# Designing an antibody against a Mytilus cystatin-A-like protein

A loop arginine, ringed by residues from both antibody chains, marks this site on a cystatin-A-like protein from Mytilus. All structures and binding effects here, however plausible, are computed rather than measured.

Target: MADIIIGGYEDEQRSDVEVQALVDNNPEMRTDVQRARHGIDPGHMTSLTYRRQIVAGTNFIVKVFTENNEYLLLFIFQSLPYTKEQPKLTSLRVTSAIETF

Starting Fv: VH: QVQLVQSGSELKKPGASVKVSCKASEYTFTGSFINWVKQAPGQGFEWMGWIFTKNGVPTYAQGFTGRFVFSLDTSVSTAYLQISSLKAEDTATYYCANYDNSALAYWGQGTTVTVSS VL: DVVMTQTPPSLPVNPGEPASISCRSSQSLLAAFGNNRLHWYLQKPGQSPQLLIYKASNRASGVPDRFSGSGSGTDFTLKISWVEAEDVGVYFCSQSLGTTDTFGGGTKLEIK

H: and L: mark the antibody's heavy and light chains, and unprefixed residues belong to the target. Numbering is sequential along each chain. Each variant is compared with the parent sequence, the best design so far.

## Variant 1

Problem: What do L:R37L and L:G98F do together?

Solution: The pair is predicted to be neutral, so the parent sequence stays. In CDR-L1, leucine gives up arginine's salt bridge to Asp16 and hydrogen bond to the Arg14 backbone, and L:Lys55 also loses its salt bridges. In CDR-L3, L:Phe98 adds packing against Asp11 and Gln13, which may compensate.

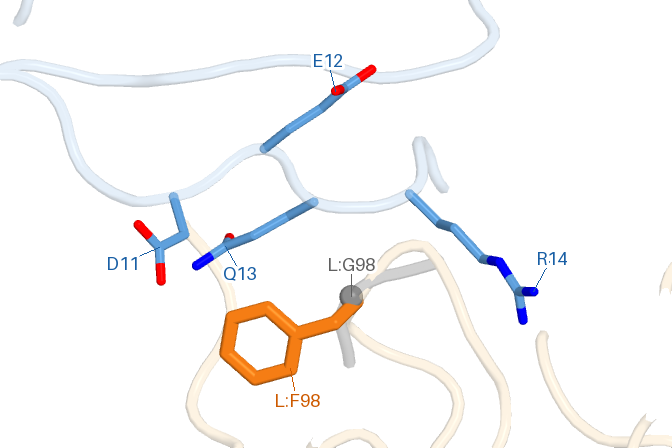
L:G98F near Asp11, Gln13 and Arg14, with the old side chain gray, the new one orange and target residues blue. These views use one predicted model apiece and draw its polar contacts as dashes; the text follows the consensus of the predictions, so the two can differ.

## Variant 2

Problem: How does L:G98T fare alone?

Solution: It is predicted to be beneficial and joins the parent sequence. The backbone hydrogen bonds between CDR-L3 and Arg14 rearrange: L:Thr98 keeps one, L:Leu97 and L:Thr99 gain bonds, and L:Ser96 and L:Thr100 lose theirs. H:Trp47 also meets Arg14. Threonine's branched side chain may steady a loop that glycine leaves flexible.

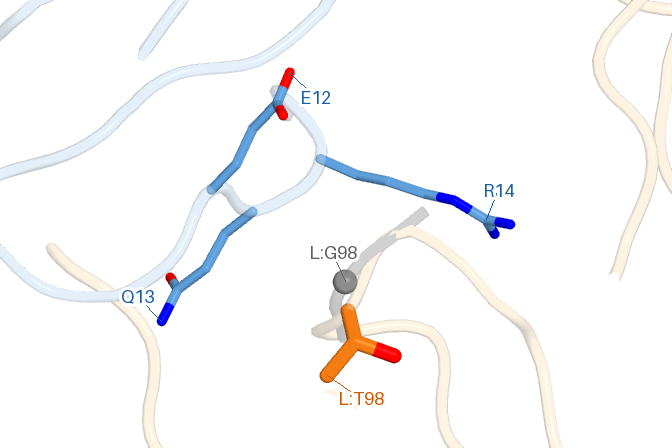
L:G98T beside Glu12, Gln13 and Arg14.

## Variant 3

Problem: What follows from H:F52L with L:F33M?

Solution: This variant is predicted to be severely damaging and is dropped. In the parent sequence, H:Phe52 rests on the strand residues Leu48 and Phe65, while L:Phe33 lies against Phe60 and the helical Glu18, Val19 and Leu22. These largely hydrophobic patches may favor rings, but the variant cannot be reliably placed, and neither mutation is isolated.

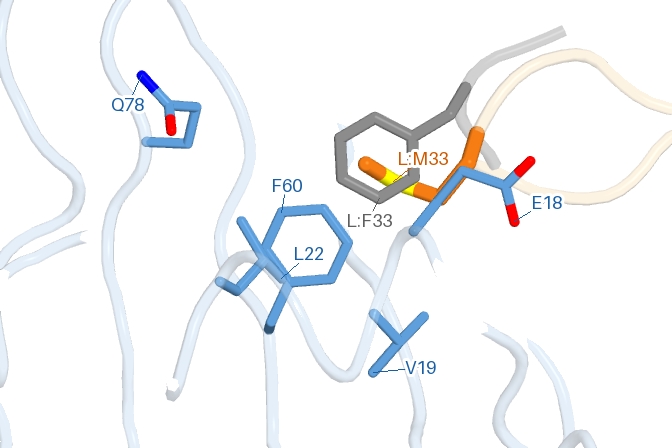
L:F33M with Glu18, Val19, Leu22 and Phe60.

## Variant 4

Problem: What is the effect of L:A32S plus L:D101E?

Solution: The effect is predicted to be deleterious, and neither is kept. L:Ala32 packs against Tyr50, Arg52 and Phe60; serine hydrogen-bonds to Gln13, Tyr50 and Arg52 but leaves Phe60. The longer L:Glu101 retains the Arg14 salt bridge, while H:Trp47 loses contact. Burying a hydroxyl or fitting a longer acid may cost more than the new bonds return.

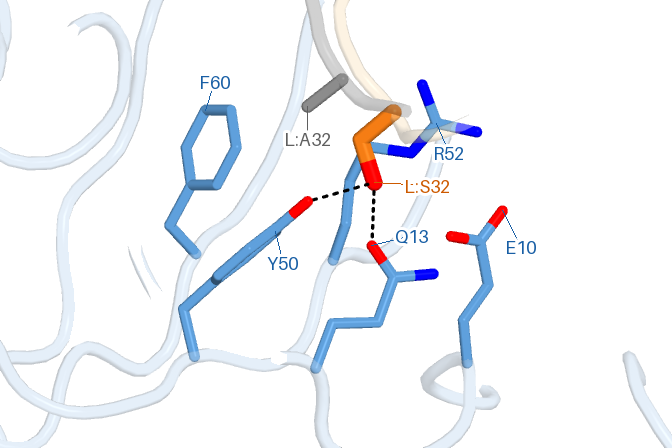
L:A32S among Gln13, Tyr50, Arg52 and Phe60.

## Variant 5

Problem: How do L:A32H and L:F33H affect the design?

Solution: Predicted to be strongly deleterious, both are discarded. No trustworthy model of the complex emerges. Histidine may be too large for alanine's place beside Tyr50, or too polar for phenylalanine's against Val19 and Leu22.

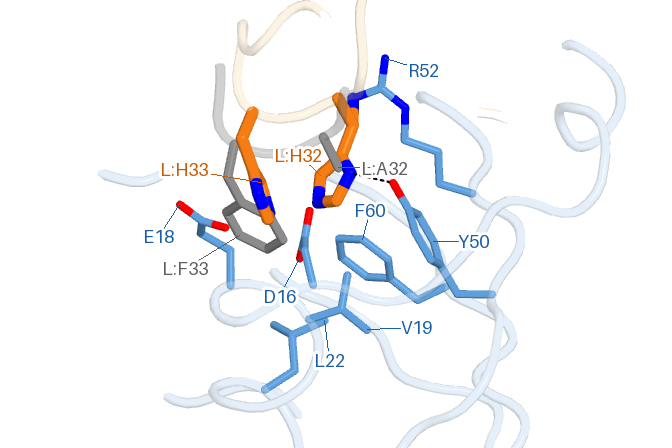
L:A32H and L:F33H near Val19, Leu22, Tyr50 and Phe60.

## Variant 6

Problem: Does L:T98V change anything?

Solution: The mutation is predicted to be neutral, and threonine stays. Valine keeps the backbone hydrogen bond to Arg14, though the H:Trp47 contact goes. The two side chains share a shape, suggesting that branching matters more than the hydroxyl.

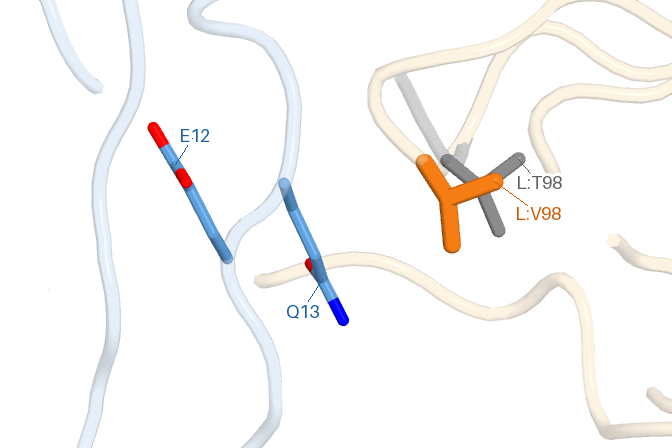
L:T98V beside Glu12 and Gln13.

## Variant 7

Problem: What happens with H:F33L and H:S102T?

Solution: They are predicted to be tolerated, without gain, and are not adopted. H:Phe33 in CDR-H1 lies against Leu48, and H:Ser102 in CDR-H3 grazes Asp16; neither replacement holds a lasting contact. The ring's packing on Leu48 therefore seems dispensable.

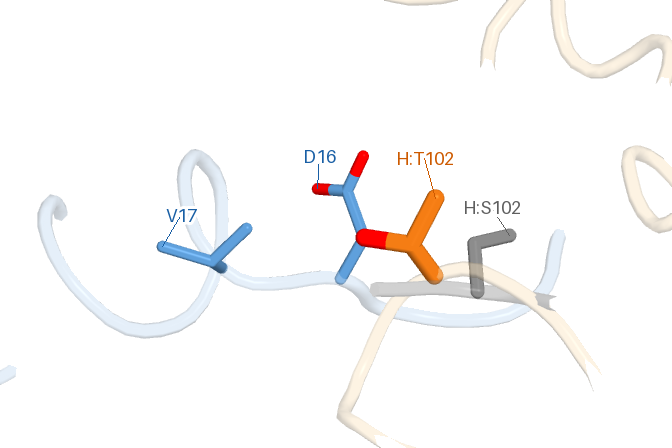
H:S102T near Asp16 and Val17.

## Variant 8

Problem: What does an added acid, L:T100D, do?

Solution: It is predicted to be neutral, leaving the parent sequence unchanged. Like threonine, aspartate only brushes Arg14 and forms no salt bridge, while H:Trp47 and L:Thr98 lose contacts with that arginine. A nearby opposite charge is apparently not enough.

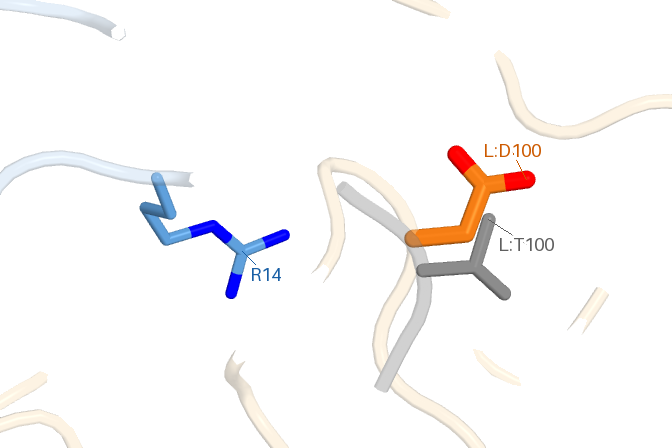
L:T100D near Arg14.

## Variant 9

Problem: How do H:Y99R and H:D100P fare in CDR-H3?

Solution: Together they are predicted to be advantageous, and both are carried forward. H:Arg99 trades tyrosine's hydrogen bond to Arg14 for packing, despite the like charges. H:Pro100 skims Val17, where aspartate has no stable contact. H:Asn101 now packs against Val17, and H:Ser102 hydrogen-bonds to Asp16. Proline may shape the loop, or the more positive charge may suit this acidic stretch; their contributions cannot be separated.

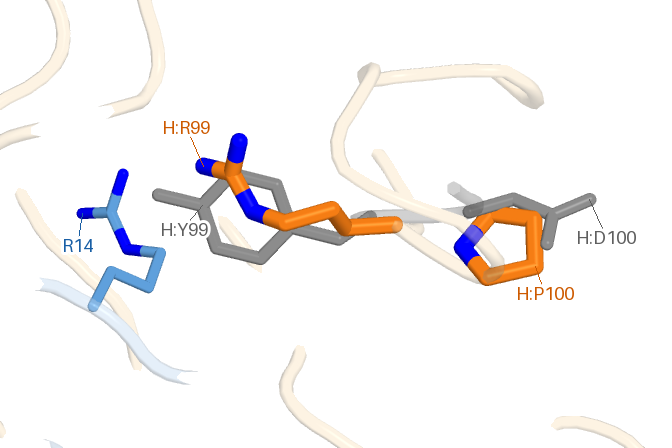
H:Y99R and H:D100P with Arg14.

## Variant 10

Problem: What comes of H:S102K?

Solution: Lysine is predicted to be damaging, so serine remains. It lies along Asp16 and Val17 but forfeits serine's hydrogen bonds to Asp16 and gains no salt bridge. It is probably too long to aim its charge at so close an acid.

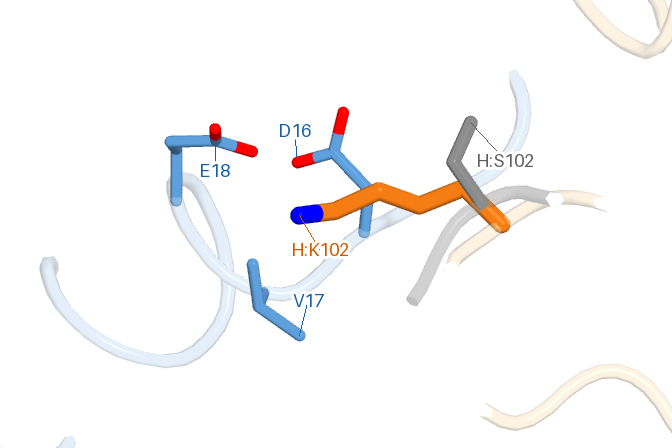
H:S102K beside Asp16, Val17 and Glu18.

## Variant 11

Problem: How does L:A32P with L:F33L compare?

Solution: The combination is predicted to be highly deleterious and is set aside. Proline preserves alanine's packing but, lacking an amide hydrogen, loses the backbone bond to Tyr50. Leucine reaches only Glu18, abandoning Val19, Leu22 and Phe60. Either loss could explain the drop.

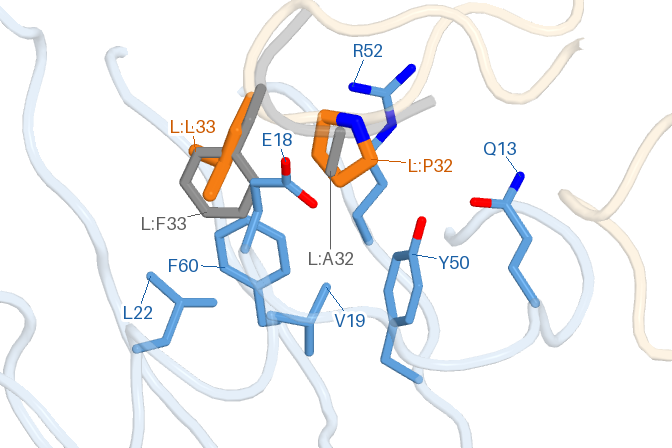
L:A32P and L:F33L with Glu18, Val19, Leu22, Tyr50 and Phe60.

## Variant 12

Problem: What if H:S102T accompanies L:R37W?

Solution: This pairing is predicted to be very damaging and is not kept. Threonine loses serine's hydrogen bonds to Asp16, which the parent sequence of variant 7 lacks. Tryptophan touches Asp16 without arginine's salt bridge or its bond to the Arg14 backbone. CDR-H3 also loses packing on Arg14 and Val17, so both mutations may contribute.

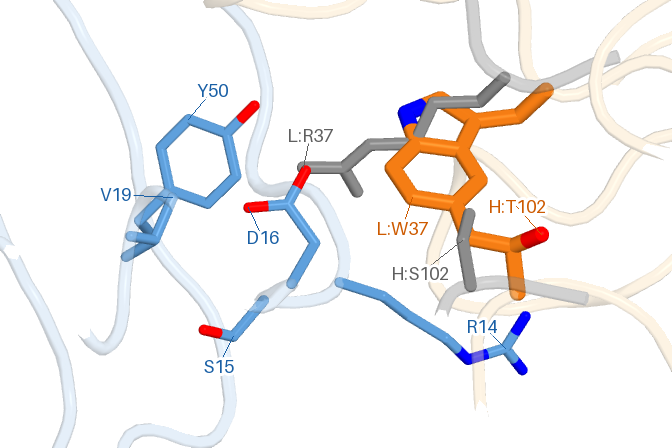
L:R37W and H:S102T around Arg14, Ser15 and Asp16.

## Variant 13

Problem: What results from L:A32G and L:L97P?

Solution: They are predicted to be sharply deleterious, and the parent sequence stands. Backbone bonds to Tyr50 and Arg14 survive, but glycine loses the packing on Tyr50, Arg52 and Phe60, proline loses leucine's contact with Gln13, and the antibody shifts on the target. Backbone bonds alone seem insufficient here.

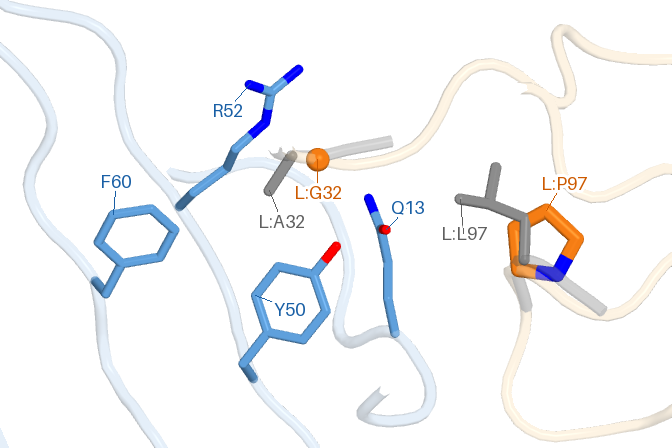
L:A32G and L:L97P near Gln13, Tyr50, Arg52 and Phe60.

## Variant 14

Problem: Where do H:F33T and H:N101D lead?

Solution: Predicted to be beneficial, both enter the parent sequence. H:Thr33 gives up the Leu48 contact. H:Asp101 keeps asparagine's packing on Val17 and adds a hydrogen bond to its backbone, despite the nearby Asp16. L:Asn35 switches from Glu18 to Asp16, which H:Ser102 releases. Aspartate often suits exposed amides at the start of a helix and may do so here, though neither mutation is tested alone.

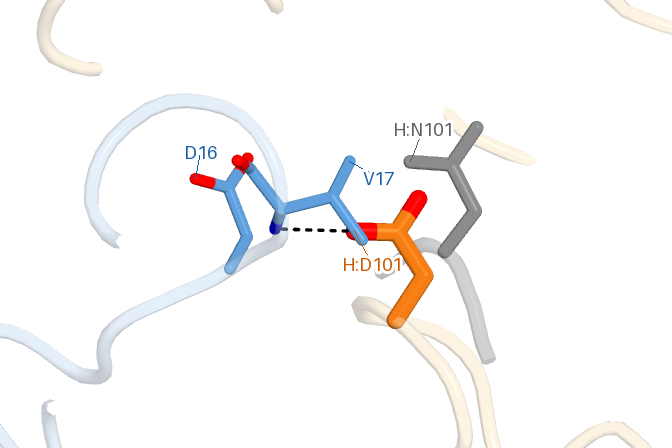
H:N101D beside Asp16 and Val17.

## Variant 15

Problem: How does the design respond to L:R37Y and L:T98S?

Solution: The pair is predicted to be severely deleterious and is rejected. Tyrosine replaces the Asp16 salt bridge with a hydrogen bond and lets go of the Arg14 backbone. Serine keeps its backbone bond to Arg14 but lacks branching. L:Ala32 and L:Asn35 lose their bonds to Tyr50 and Asp16, respectively, perhaps because the ring crowds CDR-L1.

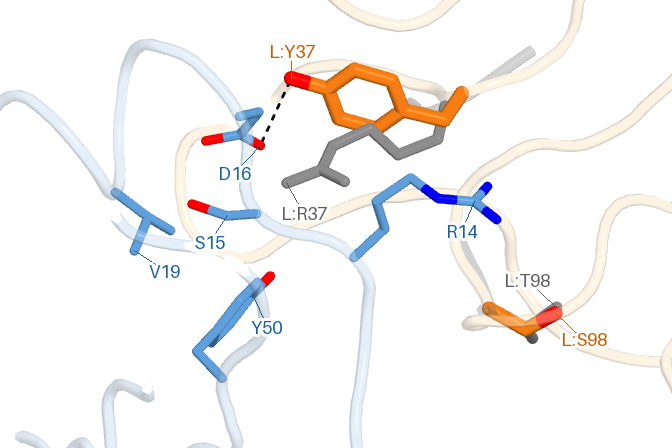
L:R37Y and L:T98S near Arg14, Asp16 and Tyr50.

## The final design

Variant 14 is the best overall, carrying H:F33T, H:Y99R, H:D100P, H:N101D and L:G98T. Together these are predicted to be strongly advantageous over the start, with a confidently modelled interface.

Final Fv: VH: QVQLVQSGSELKKPGASVKVSCKASEYTFTGSTINWVKQAPGQGFEWMGWIFTKNGVPTYAQGFTGRFVFSLDTSVSTAYLQISSLKAEDTATYYCANRPDSALAYWGQGTTVTVSS VL: DVVMTQTPPSLPVNPGEPASISCRSSQSLLAAFGNNRLHWYLQKPGQSPQLLIYKASNRASGVPDRFSGSGSGTDFTLKISWVEAEDVGVYFCSQSLTTTDTFGGGTKLEIK

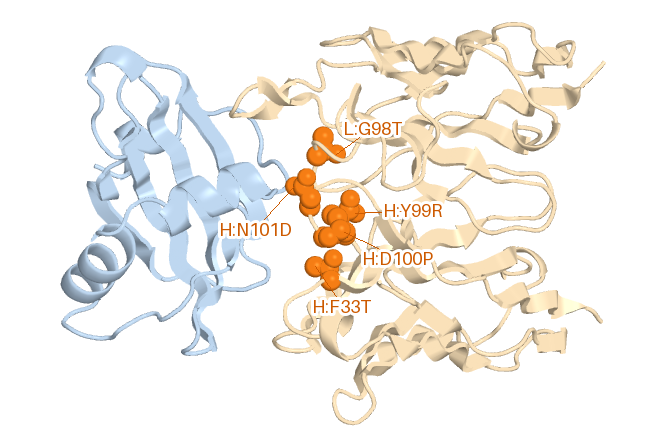
The final complex, with the target pale blue, the antibody pale orange and the mutated side chains as orange spheres.

## What this target wants

Around Arg14, the predictions favor CDR-L3 backbone hydrogen bonds, a small branched residue such as L:Thr98, and a salt bridge from L:Asp101. Near Asp16 and Val17, they favor H:Arg99 with H:Pro100, and H:Asp101 in combination with H:Thr33. L:Arg37 pairs with Asp16; a variant with leucine there is tolerated, whereas those with aromatic replacements fare badly.

On the hydrophobic patches, the predictions favor small L:Ala32, which both packs against and hydrogen-bonds to Tyr50, aromatic L:Phe33 against Val19, Leu22 and Phe60, and aromatic H:Phe52 against Leu48 and Phe65. Every variant altering these three ranks lower, although each carries paired mutations. The predictions argue against removing those rings, crowding CDR-L1, or choosing a side chain for its charge without regard to its reach.